Side-chain replacements in a minibinder against an HPt domain protein

The target was an HPt (histidine phosphotransfer) domain-containing protein from Aeromonadales, possibly just one domain of it. Its site was a mostly helical surface, with an adjoining loop, that mixed hydrophobic residues and glutamates. The binder was a 75-residue minibinder.

Target sequence: MDYRTVIELTGFFKDAFNQVLEEIELLLEEMPSGRQEVIAQLKHNLSLEDGTLQLGLEGANKQEKPLVVEMLTVALAGAKEMAKAEDDTAELKRLVKYEQTFTLFKNTNTWDTSIIEHADDGDE

Starting binder: MTRKELEKKALRRVRIARVFLPDFKREERRNKVIRSIMKENPDEPFSESIIKFLIKVVDQIFEELDEEEEEEENN

Here is the predicted structure of the unmutated complex.
């Protein structure tokens, strides 16, 4: 069993995920206290490292994963909208790879960024 | 804010509310969704016609997502 999964978000995916967090905050006081605790734990596990938003999950938490999956689903759709609005083709390509990474995470609890290309970084 | 933009925001917010507000009746969740959109946009004029539009759209989105879940279970 994987001890920890770390979700890593950059670019518009990161921005859209932060927007989802803001939307959750608008609903927070309407939630049951147990749900508020899960959200507090998720926020405690967030960190920002050199433009990369990292979310650590301690194992396959049955309550945390369904919430994170929904947050990522909404955020990915929002990130695609942002990239389309800016005509950012490179970011759209990265988001396709993020979608593949997300699909793997949903099925295996593994956040594998090795399949995300860095072509837009100018690697020769 | 356009009605198309409100509809998109409503869809996003309903998806969140379905997961994060599971202990509430649909009517209560709908009212909470609308309130959160108004709180998020305090400078927007939420006229009576816009609020009625949001009620209709949010109810429709909840119903459509619930129907999708039922169809998946029946197949």
């Amino acid at each position: 069993m994987d001890y920890r999964t770390v979700i890593e978000l950059t670019g518009f995916f990161k921005d859209a995920f932060n927007q989802v967090l803001e939307e959750i905050e608008l609903l927070l006081e309407e939630m049951p206290s147990g749900r508020q605790e899960v959200i507090a734990q998720l926020k405690h596990n967030l960190s920002l490292e050199d433009g990369t938003l990292q979310l650590g999950l301690e194992g396959a938490n049955k309550q945390e994963k369904p919430l994170v999956v929904e947050m990522l689903t909404v955020a990915l759709a929002g990130a695609k909208e942002m990239a389309k609005a800016e005509d950012d083709t490179a970011e759209l390509k990265r988001l396709v790879k993020y979608e593949q990474t997300f699909t793997l995470f949903k099925n295996t609890n593994t956040w594998d960024t090795s399949i995300i290309e860095h072509a837009d970084d100018g690697d020769e | 804010m356009t009605r198309k933009e409100l509809e998109k925001k409503a869809l996003r917010r309903v998806r969140i509310a379905r997961v994060f507000l599971p202990d509430f009746k649909r009517e209560e969740r709908r009212n909470k969704v609308i309130r959160s959109i108004m709180k998020e946009n305090p400078d927007e004029p939420f006229s009576e016609s816009i609020i009625k539009f949001l009620i209709k759209v949010v109810d429709q989105i909840f119903e459509e997502l619930d129907e999708e879940e039922e169809e998946e279970e029946n197949n």

All structures and effects described here were computed, not measured by experiment. Each candidate carried one replacement and was compared with the reference, meaning the best design up to that point.

Making R13N in the binder sent predicted binding sharply down. Arg13, in the binder's first helix, had lain against the target's Glu23 and Leu27 and formed a salt bridge with Glu23. The candidate could not be placed reliably, but a short, neutral asparagine presumably supplied neither the packing nor the charge.

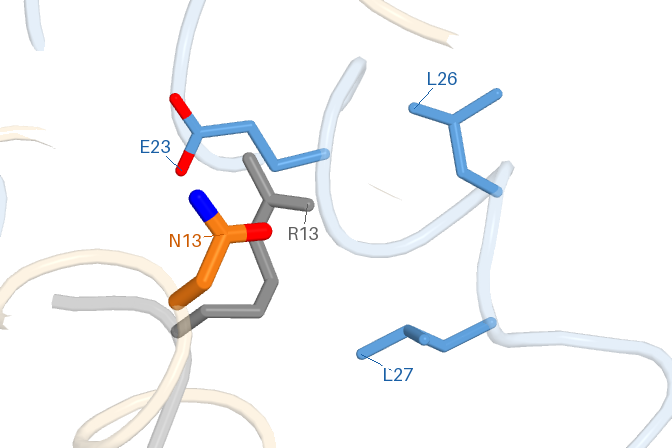
R13N near the target's Glu23, Leu26 and Leu27, with the old side chain gray, the new one orange and target residues blue. Dashes in these pictures mark polar contacts in a single prediction; the text follows the consensus of the predictions, so the two can differ.

With E40T introduced, predicted affinity held about steady. Glu40, in the binder's second helix, had rested on the target's Leu26, close to the like charge of Glu23. Threonine removed that charge but only grazed Leu26, and the binder's Val19 and Pro22 lost contact with target Arg35. Gains and losses may have cancelled, and the reference stayed.

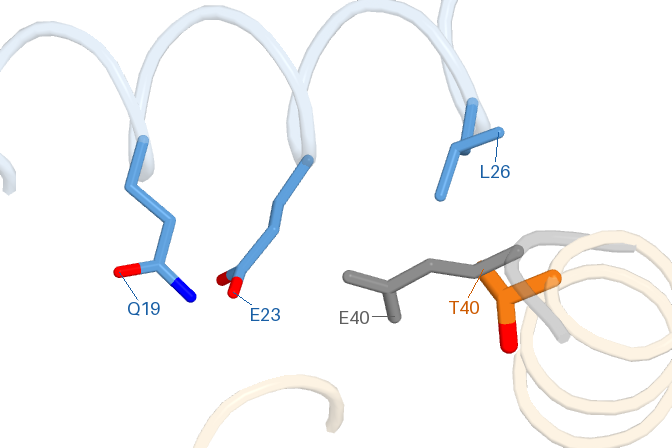
E40T with the target's Gln19, Glu23 and Leu26.

The next candidate carried V19Y, and its predicted affinity fell. Val19, in the first helix, had touched the target's Glu70 and made a backbone hydrogen bond to Arg35. Tyrosine may have been too bulky there, though no dependable pose emerged to show it.

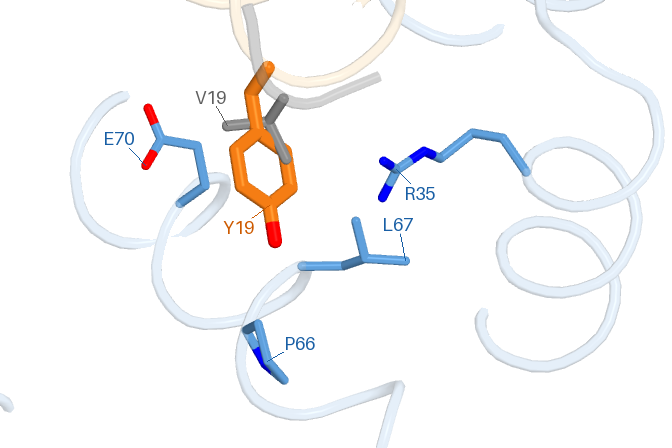
V19Y with the target's Arg35, Pro66, Leu67 and Glu70.

Making R13M lowered predicted binding. Methionine kept much of arginine's length but could not form its salt bridge with the target's Glu23. The binding pose was uncertain, so I can only infer that a flexible hydrophobic chain was not enough compensation.

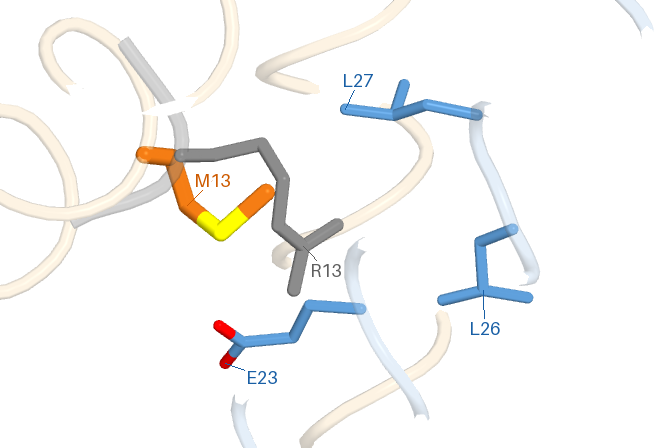
R13M with the target's Glu23, Leu26 and Leu27.

With R15Q introduced, modelled affinity fell. Arg15, in the first helix, had packed against the target's Val74, and the shorter glutamine perhaps covered it less well. Without a trustworthy pose, that remained a guess.

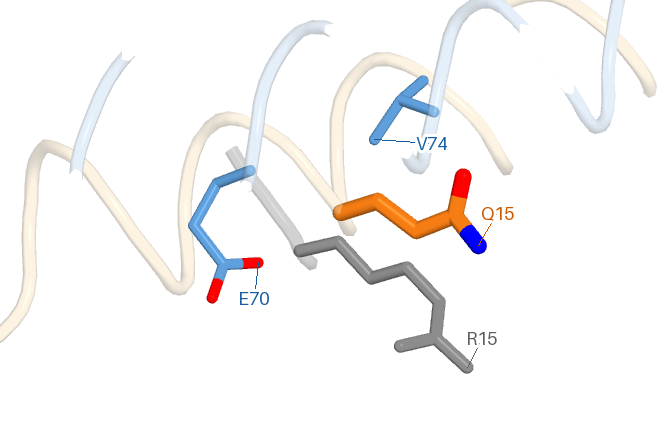
R15Q with the target's Glu70 and Val74.

The replacement E40I brought a large fall in predicted affinity, with no convincing pose. Like threonine, isoleucine removed the charge near the target's Glu23 and was beta-branched, so neither feature alone explained the loss. A wholly nonpolar group may have suited that acidic neighborhood poorly.

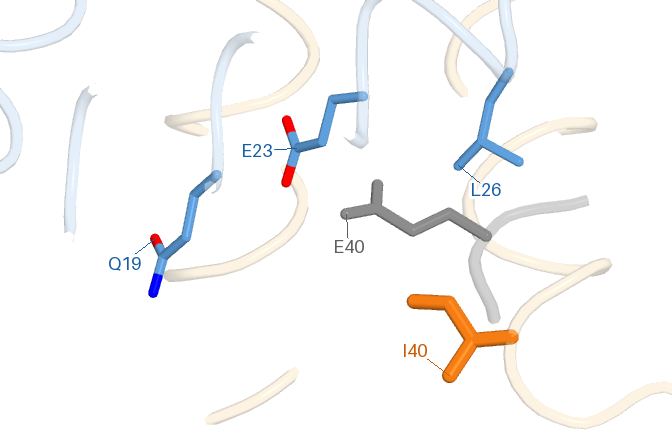
E40I with the target's Gln19, Glu23 and Leu26.

Making I16L raised predicted binding. Ile16, in the first helix, had touched the target's Val20 and Glu23, whereas leucine lay against Val20, Ile24 and Val74. Moving the branch farther from the backbone apparently let it reach more hydrophobic surface. Nearby, the binder's Arg15 gained a salt bridge with Glu70 and its Ala17 met Leu27, although some contacts with the target's Glu30 and Met31 were lost. This candidate became the reference.

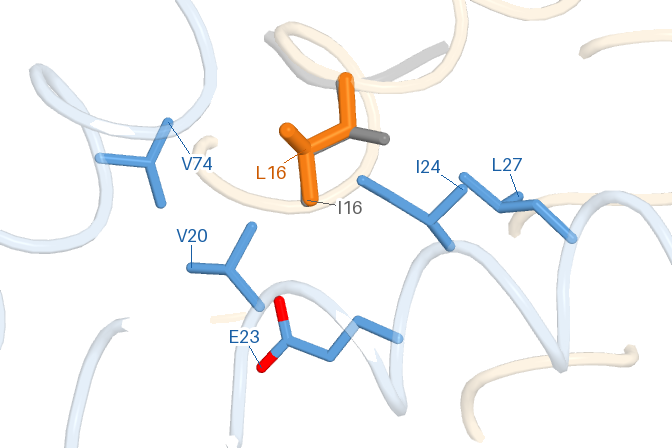
I16L with the target's Val20, Glu23, Ile24, Leu27 and Val74.

With R15Y introduced, computed affinity barely moved. Tyrosine exchanged arginine's salt bridge to the target's Glu70 for a hydrogen bond and packed against Glu70 and Val74, while binder Lys8 paired with target Glu81. A large side chain with a polar tip seemed adequate here even without charge. The reference kept Arg15.

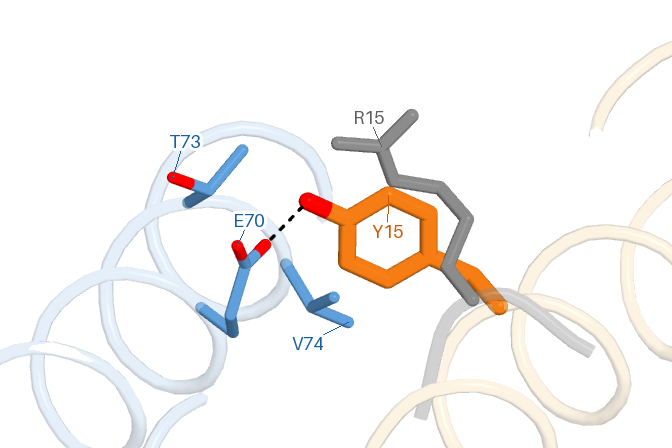
R15Y with the target's Glu70, Thr73 and Val74.

The binder was next modified by K32Q, and its predicted affinity rose. Lys32, in the second helix, had simply leaned on the target's Met31. Glutamine kept that contact, added packing against Leu27 and hydrogen-bonded to the backbone of Leu27 and Glu29. Its amide, able both to donate and to accept hydrogen bonds, probably matched this exposed main chain better. I16L/K32Q became the reference.

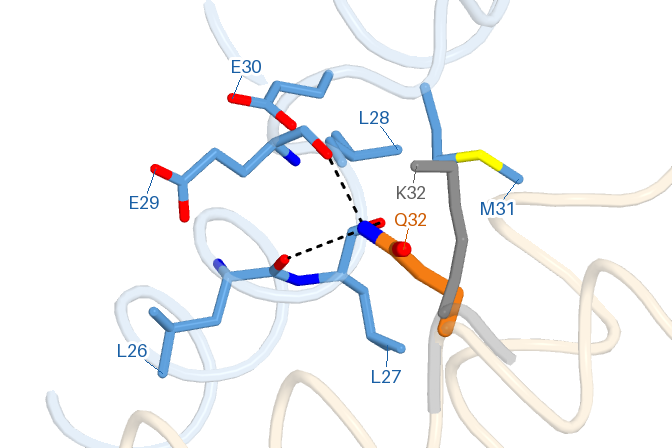
K32Q with the target's Leu26 through Met31.

Making L21K cut predicted binding steeply. Leu21, in the loop after the binder's first helix, had rested on the target's Met31, but lysine found no lasting partner. The binder's Gln32 also lost its backbone hydrogen bonds and its packing on Leu27, suggesting that the leucine helped seat this whole region.

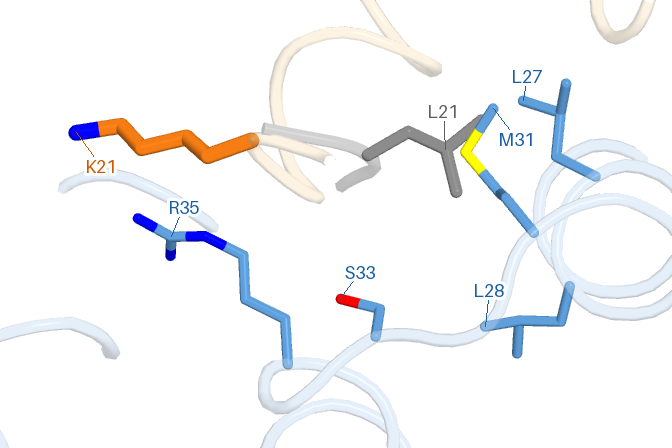
L21K with the target's Leu27, Leu28, Met31, Ser33 and Arg35.

With F20R introduced, predicted affinity dropped a long way. Phe20, at the end of the first helix, had sat among the target's Ile24, Arg35, Ile39, Leu67 and Met71. No reliable pose was found, but putting a positive charge in a largely hydrophobic pocket beside another arginine would probably be costly.

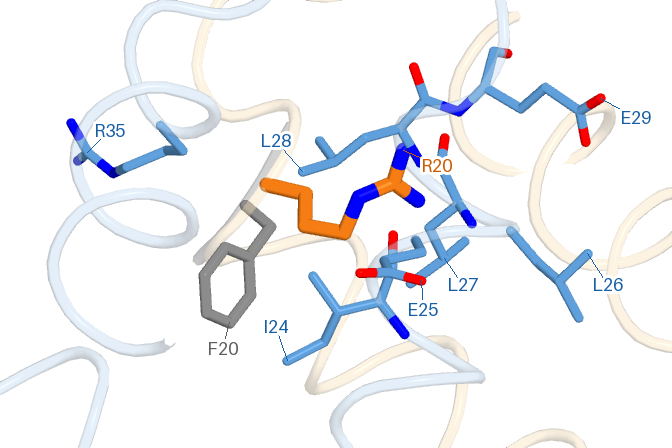
F20R laid onto the reference's pose, with the target's Ile24 through Glu29 and Arg35.

The next replacement was R13F, and modelled affinity rose. Phenylalanine gave up the salt bridge but still packed against the target's Glu23 and Leu27, and the binder's Leu16 now reached Leu27 too. The charge was therefore dispensable in this background. A broad, rigid ring may have covered the surface better than methionine, although methionine had been tried on an earlier reference. I16L/K32Q/R13F was carried forward.

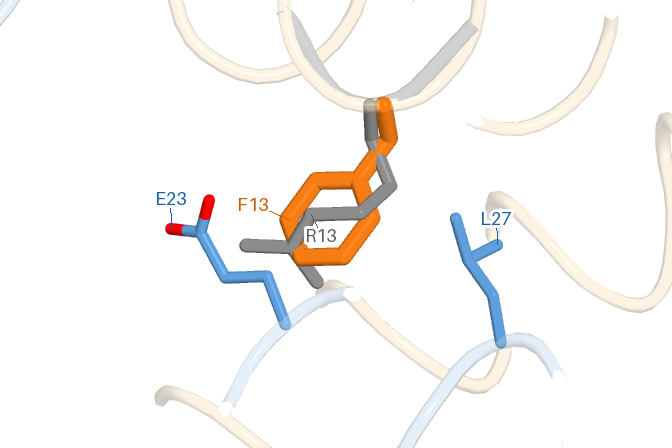
R13F with the target's Glu23 and Leu27.

Making L21Y reduced predicted binding. Where leucine had touched only the target's Met31, tyrosine also reached Leu27, Leu28 and Ser33 and hydrogen-bonded to the backbone of Leu27 and Met31. However, the binder's Phe13 and Leu16 came off Leu27, and its Phe20 came off Met71. The larger ring seemingly won its own contacts at the expense of the central packing.

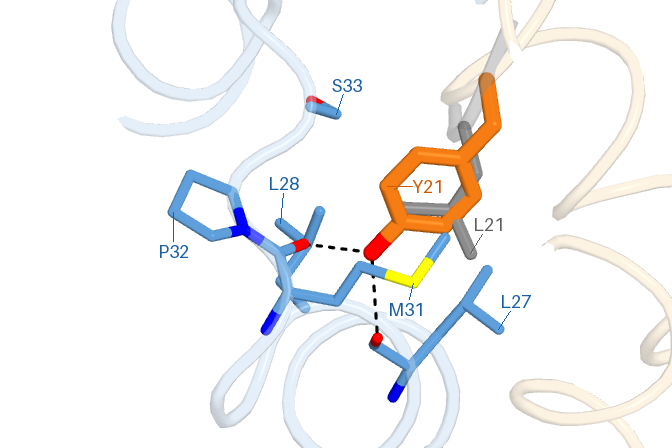
L21Y with the target's Leu27, Leu28, Met31, Pro32 and Ser33.

With E40Q introduced, predicted affinity was essentially unchanged. Glutamine turned the like-charge encounter with the target's Glu23 into a hydrogen bond, but binder Leu16 lost its contact with Leu27. As with threonine, removing the charge brought no clear benefit, and the reference kept Glu40.

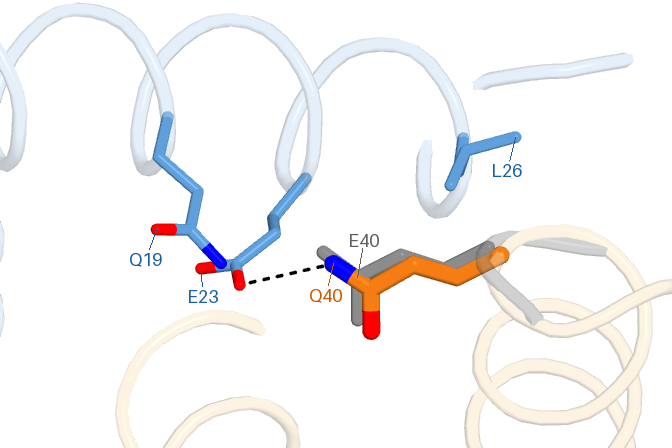
E40Q with the target's Gln19, Glu23 and Leu26.

The replacement F13N weakened predicted affinity. Asparagine hardly reached the target's Glu23 and Leu27, which the ring had covered, and new contacts from the binder's Phe24, Ser36 and Glu40 did not compensate. Asparagine had now lost to both arginine and phenylalanine, probably for lack of size.

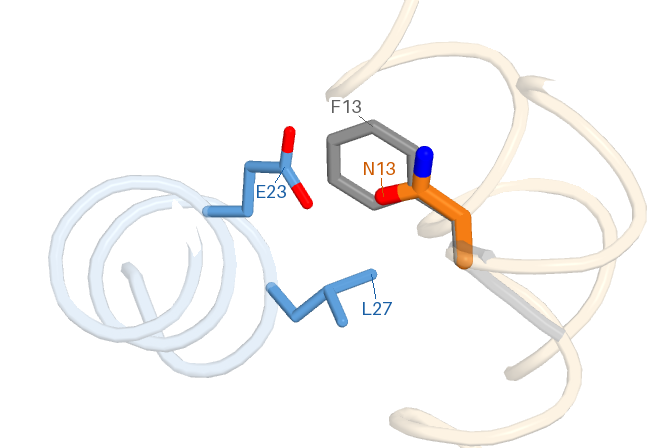
F13N with the target's Glu23 and Leu27.

Making L16R drove predicted binding far down. Leucine had been nestled among the target's Val20, Ile24, Leu27, Met71 and Val74. Arginine formed a salt bridge with Glu23 but kept only Val74 from that group. The binder's Arg12 and Arg15 also left Val74, and Arg15 lost its salt bridge to Glu70. The new ion pair appeared to be a poor trade for hydrophobic burial.

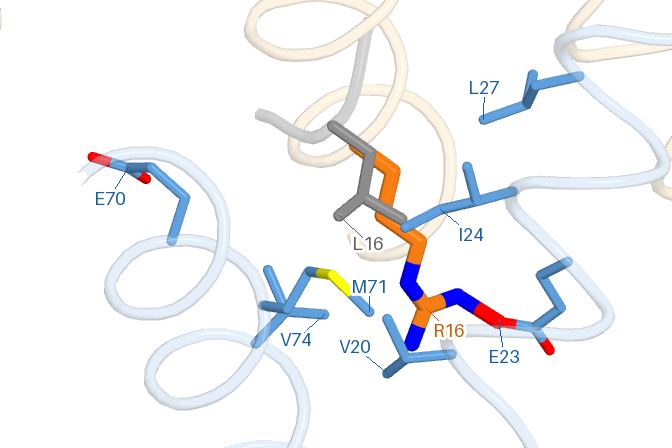
L16R with the target's Val20, Glu23, Ile24, Leu27, Glu70, Met71 and Val74.

With F20H introduced, predicted affinity fell heavily. Histidine still touched the target's Ile24, Ile39, Leu67 and Met71, and met Arg35 through a main-chain hydrogen bond instead of packing. Such similar contacts hardly explained so large a loss, but the smaller, more polar ring was probably harder to bury.

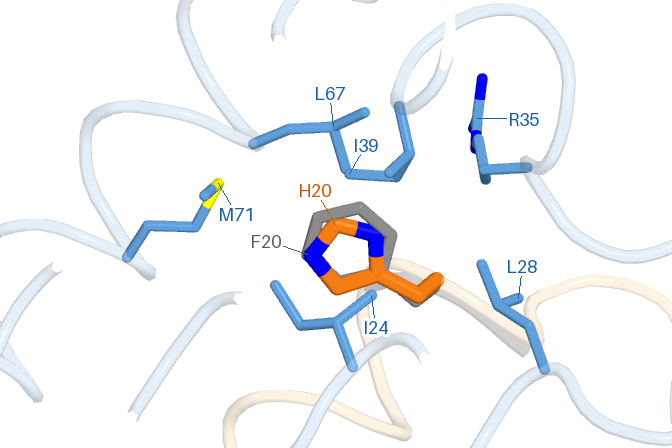
F20H with the target's Ile24, Leu28, Arg35, Ile39, Leu67 and Met71.

The best design overall was R13F/I16L/K32Q. It had a confidently modelled interface and was predicted to bind far better than the starting binder.

Final binder: MTRKELEKKALRFVRLARVFLPDFKREERRNQVIRSIMKENPDEPFSESIIKFLIKVVDQIFEELDEEEEEEENN

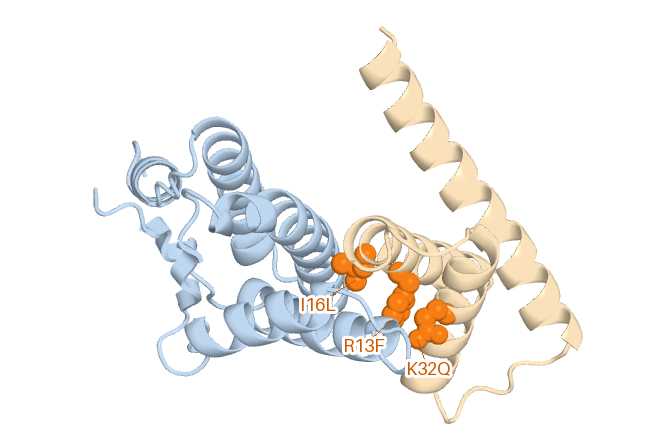
The final complex, with the target pale blue, the binder pale orange and the side chains that differ from the start as orange spheres.

Taken together, the predictions favored a hydrophobic center on the binder: Phe20 in the target's Ile24, Ile39, Leu67 and Met71 pocket, Leu16 between Val20, Ile24 and Val74, and Phe13 across Glu23 and Leu27. Toward the target's loop, they favored Leu21 against Met31 and the amide of Gln32 against the backbone. The edges were more forgiving. Binder position 15 accepted arginine or tyrosine beside the target's Glu70 and Val74, and position 40 accepted glutamate, glutamine or threonine.

The predictions argued against positive charge at binder positions 16, 20 and 21, a polar ring at 20, and tyrosine at 19 or 21. They also disfavored asparagine or methionine at 13, glutamine at 15 and isoleucine at 40. Despite its many glutamates, the modelled target rewarded well-fitted hydrophobic packing and hydrogen bonds to its backbone, provided the central contacts stayed intact.